# Redesigning an antibody against an HTH cro/C1-type protein

Our target is an HTH cro/C1-type domain-containing protein from Pseudomonadota: MNFILLDDTDVSQAYATYLRELRQRAKLSRAALAERSCVPAATIKKFELTGQISFRQLLLLWQTLDSLDRLYQLTQSNNARITTPSSIDEVLKDEF

Our starting antibody Fv, each chain numbered sequentially: VH: QITLKESGPTLVKPTQTLTLTCTFSGFSLSTSDTSVSWIRQPPGKALEWLASIYPFDRKYYNPSLKSRLTVTKDTSKNQVVLTMTNMDPVDTATYYCARMSEEKFGYWGQGTLVTVSS VL: DIQMTQSPSSLSTSVGDRVTITCRASQDLSLDVAWYQQKPGKAPKLLIYDATNLYSGVASRFSGSGSGTDFTFTISSLQPEDVATYFCQQDDLTPYTFGQGTKLEIK

Every structure and outcome we discuss is a prediction, with no affinity measured.

## Round 1: heavy-chain R58→L, E102→W; light-chain D92→F, Y96→V

The predicted effect of these replacements is strongly unfavorable for binding. Light-chain D92 originally forms a salt bridge with target R23, light-chain Y96 hydrogen-bonds to target R20, and heavy-chain R58 pairs with target E21. Hydrophobic side chains cannot do those jobs, but without a reliable new structure, we cannot apportion blame.

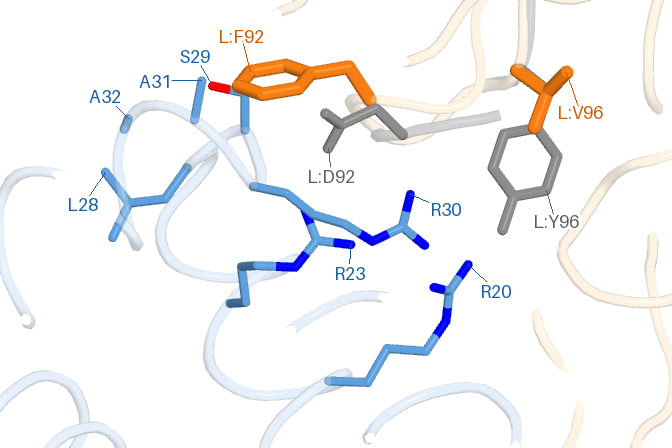
Light-chain D92→F and Y96→V overlaid on the earlier pose, old side chains gray and new orange, with target residues including R20, R23 and R30 blue. Here and below, any dashes link polar atoms that lie close in one sampled model; the text follows the consensus of the predictions, so the two can differ.

## Round 2: heavy-chain Y60→N, E102→D; light-chain S30→Y, D50→L

With these replacements in place, predicted binding falls. The variant cannot be placed with confidence. Losing the salt bridge from light-chain D50 to target K45 is a plausible cause, since the other positions only graze the target beforehand.

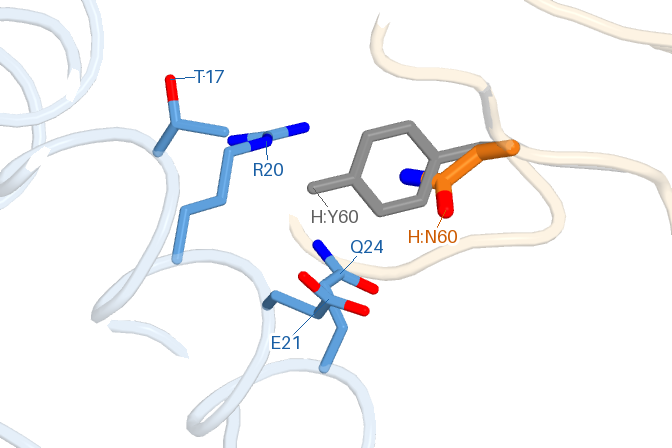
Heavy-chain Y60→N overlaid on the earlier pose, near target R20, E21 and Q24.

## Round 3: heavy-chain E102→S

Introduce this serine and you get an improvement in predicted binding, so we carry it forward. Both side chains merely brush target L49, leaving the gain unexplained by contacts. Perhaps it helps to remove an unpaired charge beside a hydrophobic residue.

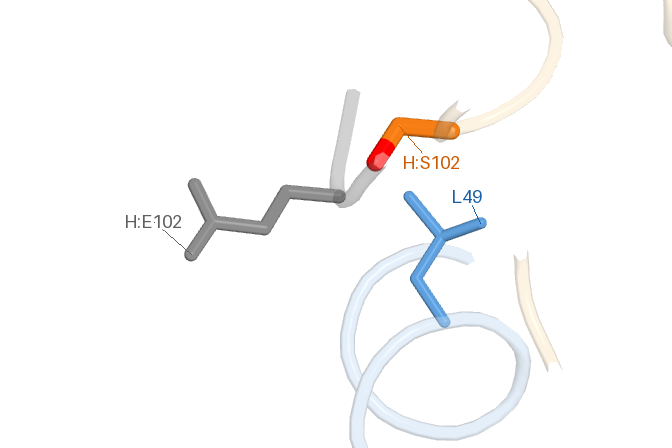
Heavy-chain E102→S beside target L49.

## Round 4: heavy-chain R58→H, S102→N; light-chain D32→W, L93→F

Carrying these replacements, the binder roughly matches the running best in predicted strength, and we keep none of them. The pose shifts. Light-chain W32 trades salt bridges to target R30 and K45 for packing, while light-chain F93 keeps leucine's partners. Heavy-chain H58 and N102 gain hydrogen bonds to target E48 and K45, respectively. Gains and losses may cancel.

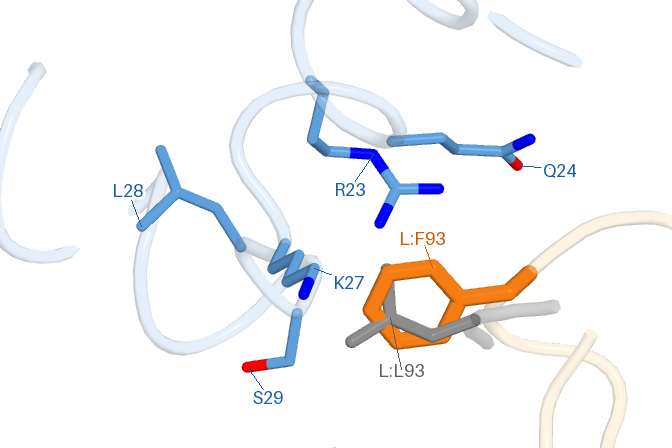
Light-chain L93→F beside target Q24, K27, L28 and S29.

## Round 5: heavy-chain E103→D

Judged against the running best, the effect on predicted binding is a reduction. Glutamate rests against target L49. The shorter aspartate instead forms salt bridges with target R20 and R30, but sits near target E48. Repulsion and lost packing may outweigh the new pairings.

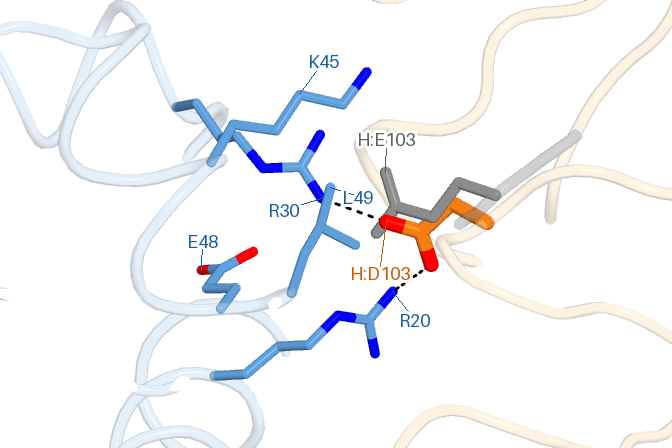
Heavy-chain E103→D among target R20, R30, E48 and L49.

## Round 6: light-chain D92→Y

This variant is expected to bind far less tightly than the running best. Aspartate fits against target S29 and R30, pairing with R23 and hydrogen-bonding to the R30 backbone. Tyrosine yields no dependable pose. Recalling the earlier phenylalanine, we might infer that a ring is too bulky here.

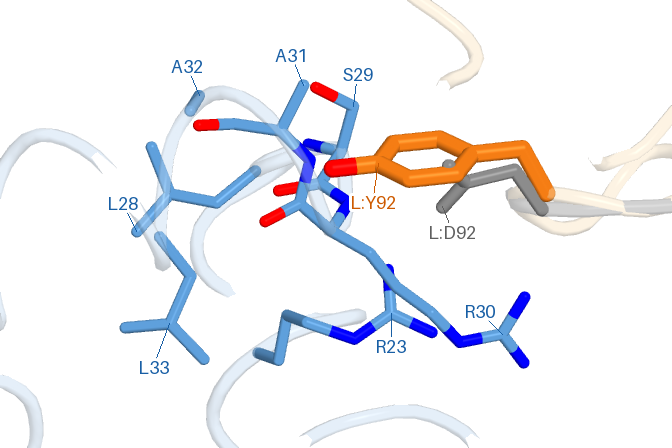
Light-chain D92→Y overlaid on the earlier pose, near target R23, S29 and R30.

## Round 7: light-chain L93→E

Here the predicted effect is strongly unfavorable for binding. Leucine lies against target Q24 and the loop residues K27, L28 and S29. We have no trustworthy structure with glutamate, but this patch probably prefers a nonpolar partner, despite its lysine.

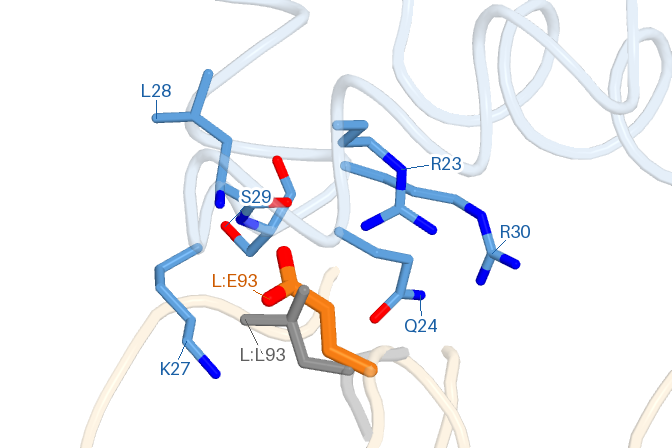
Light-chain L93→E overlaid on the earlier pose, near target Q24, K27 and L28.

## Round 8: light-chain D92→S

With serine in place, predicted binding rises, giving us a new running best. The residue keeps its backbone hydrogen bonds to target R23 and Q24, and still bonds to the R30 backbone. The R23 salt bridge disappears, as does packing against target S29. So a small polar group seems to matter more here than charge.

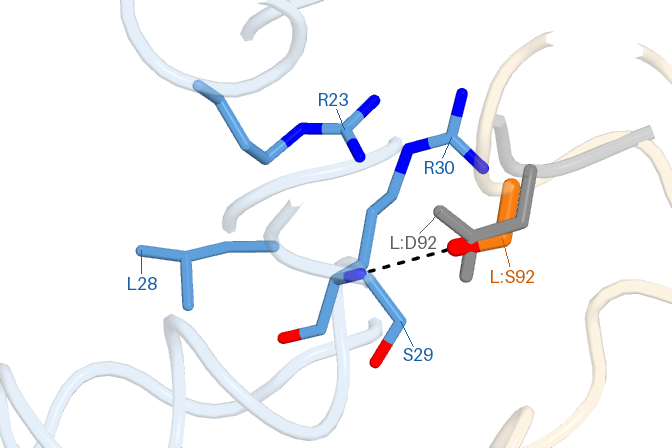
Light-chain D92→S beside target R23, S29 and R30.

## Round 9: heavy-chain F56→R, S101→T; light-chain L31→D, L93→I

Make these replacements and you get a steep decline in predicted binding. Heavy-chain F56 covers Q13, A14 and T17 on a target helix, which arginine hardly reaches. Light-chain I93 loses target Q24 and K27 while picking up S29. Light-chain D31 gains a salt bridge to target K45, apparently too little compensation, though no replacement is tested alone.

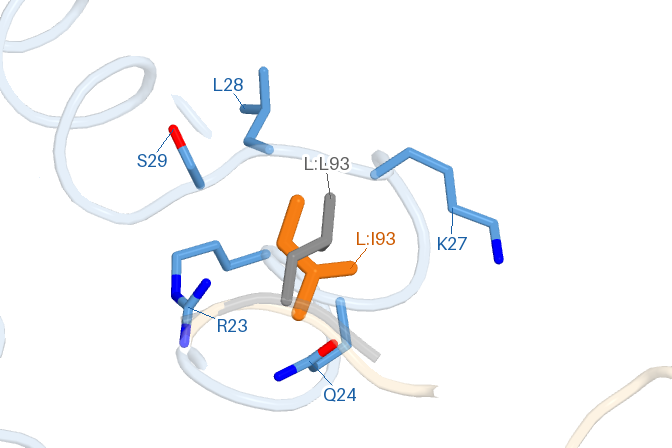
Light-chain L93→I beside target Q24, K27, L28 and S29.

## Round 10: heavy-chain Y60→W

Against the running best, the computed effect is a reduction in binding. Both rings lean on target E21 and Q24, so the contacts do not explain the loss.

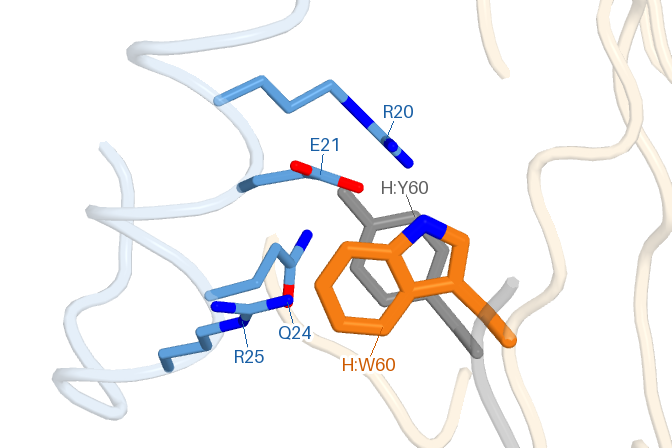
Heavy-chain Y60→W beside target E21 and Q24.

## Round 11: heavy-chain P55→A; light-chain L29→I, S92→D, T94→N

This variant is predicted to bind much less tightly than the running best. The binder shifts, and light-chain positions 92 and 94 both lose their hydrogen bonds to target Q24. Light-chain D92 now pairs with target R20 and R30, and light-chain N94 reaches the backbone of target L49. Heavy-chain Y54 and F56 lose packing too, so the damage seems widespread.

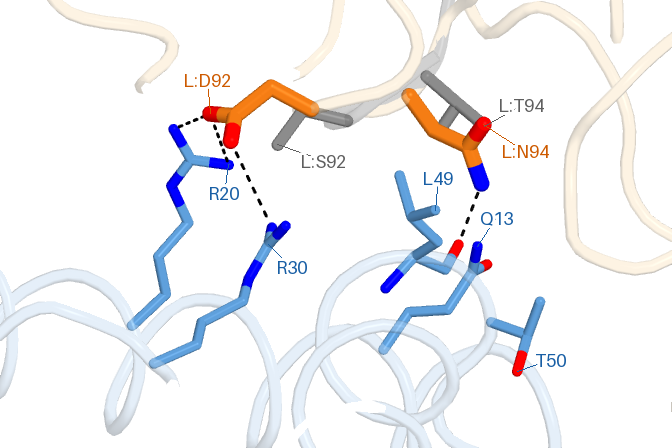
Light-chain S92→D and T94→N near target R20, R30 and L49, with the old binder overlaid on the new pose.

## Round 12: heavy-chain R58→E, E103→D; light-chain S30→A, L31→K

Carrying this set, the binder forms a stronger predicted interaction than the running best, and we keep all four. Heavy-chain position 58 switches its salt bridge from target E21 to R20, still resting against T17 and E21 despite the latter's like charge. That switch may help, but it is not isolated. The other replacements make little or no contact, including heavy-chain D103, which was unfavorable alone in an earlier design.

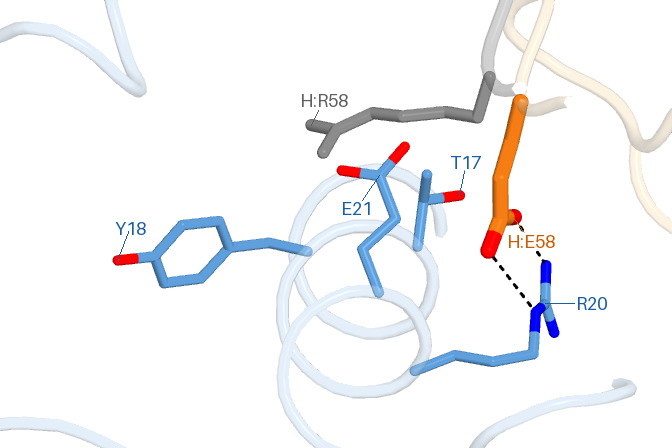
Heavy-chain R58→E beside target T17, R20 and E21.

## Round 13: heavy-chain S102→E

With glutamate back in place, predicted binding falls sharply. Serine only skims target K45 and L49, and the variant has no reliable pose. The mechanism remains unclear, but the preference agrees with round 3.

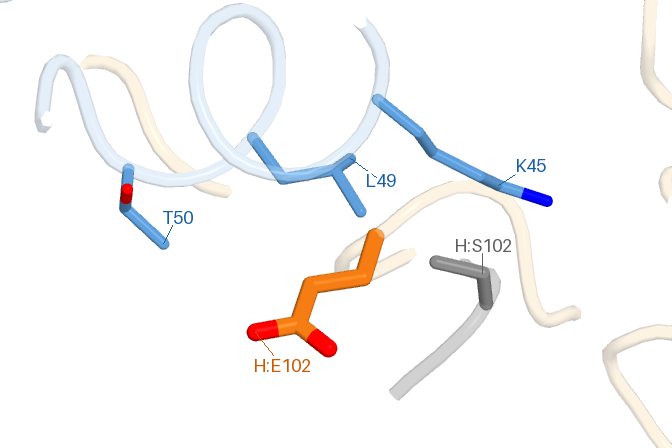
Heavy-chain S102→E overlaid on the earlier pose, near target K45, L49 and T50.

## Round 14: heavy-chain S32→H, E58→Y; light-chain A30→L, D91→Y

Introduce these and you get a large decline in modelled binding. Light-chain Y91 gives up salt bridges to target R30 and K45, and heavy-chain Y58 gives up the one to target R20. Heavy-chain H32 adds a hydrogen bond to target D10, and light-chain L30 adds packing, but the lost charge pairs probably matter more.

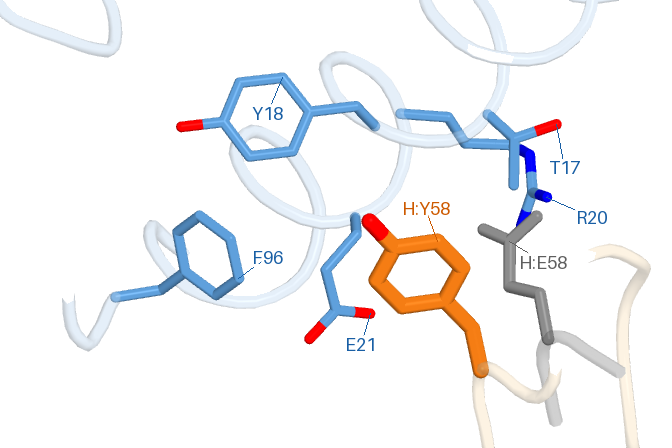
Heavy-chain E58→Y beside target T17, R20 and E21.

## Round 15: heavy-chain P55→G

Carrying glycine, the binder about matches the running best in predicted strength, so proline stays. Proline only grazes target T17, and glycine makes no lasting contact. New contacts from heavy-chain S32 and D33 to target R20 and L49 bring no clear benefit.

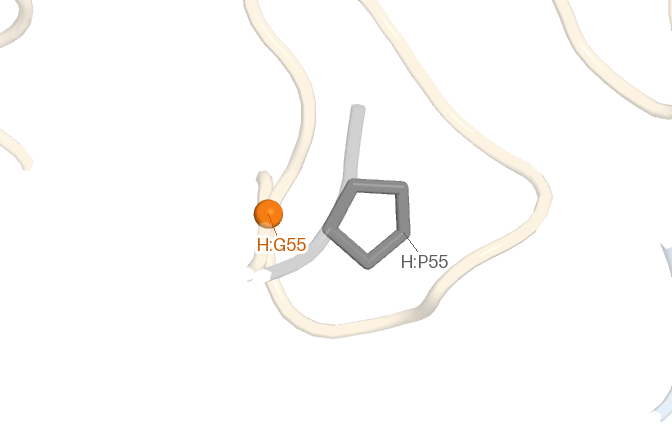
Heavy-chain P55→G, with no target residue close enough to draw.

## What this target wants

Our best design comes from round 12 and is predicted to bind far better than the start. It carries heavy-chain R58→E, E102→S and E103→D, with light-chain S30→A, L31→K and D92→S.

Its sequence: VH: QITLKESGPTLVKPTQTLTLTCTFSGFSLSTSDTSVSWIRQPPGKALEWLASIYPFDEKYYNPSLKSRLTVTKDTSKNQVVLTMTNMDPVDTATYYCARMSSDKFGYWGQGTLVTVSS VL: DIQMTQSPSSLSTSVGDRVTITCRASQDLAKDVAWYQQKPGKAPKLLIYDATNLYSGVASRFSGSGSGTDFTFTISSLQPEDVATYFCQQDSLTPYTFGQGTKLEIK

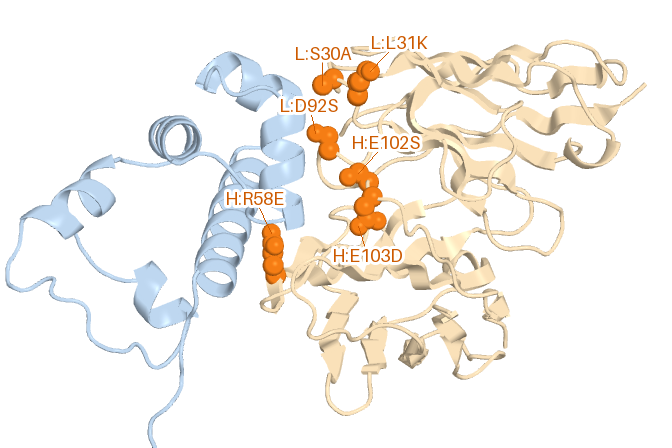
The final complex, target pale blue and binder pale orange, with side chains that differ from the start as orange spheres.

The predictions favor aspartates at light-chain 32, 50 and 91, facing the target's basic R30 and K45 patch. Around target Q24 and the following loop, they favor a small polar residue at light-chain 92, leucine at 93 and a hydrogen-bonding threonine at 94.

Along the target helix, the favored design uses aromatic heavy-chain Y54, F56 and Y60, with heavy-chain E58 paired to target R20. Serine is preferred at heavy-chain 102, despite its scant contact.

The predictions argue against rings at light-chain 92, glutamate at light-chain 93 or heavy-chain 102, and tryptophan at heavy-chain 60. More tentatively, since those replacements come in groups, they discourage giving up heavy-chain F56 or the acids at light-chain 50 and 91.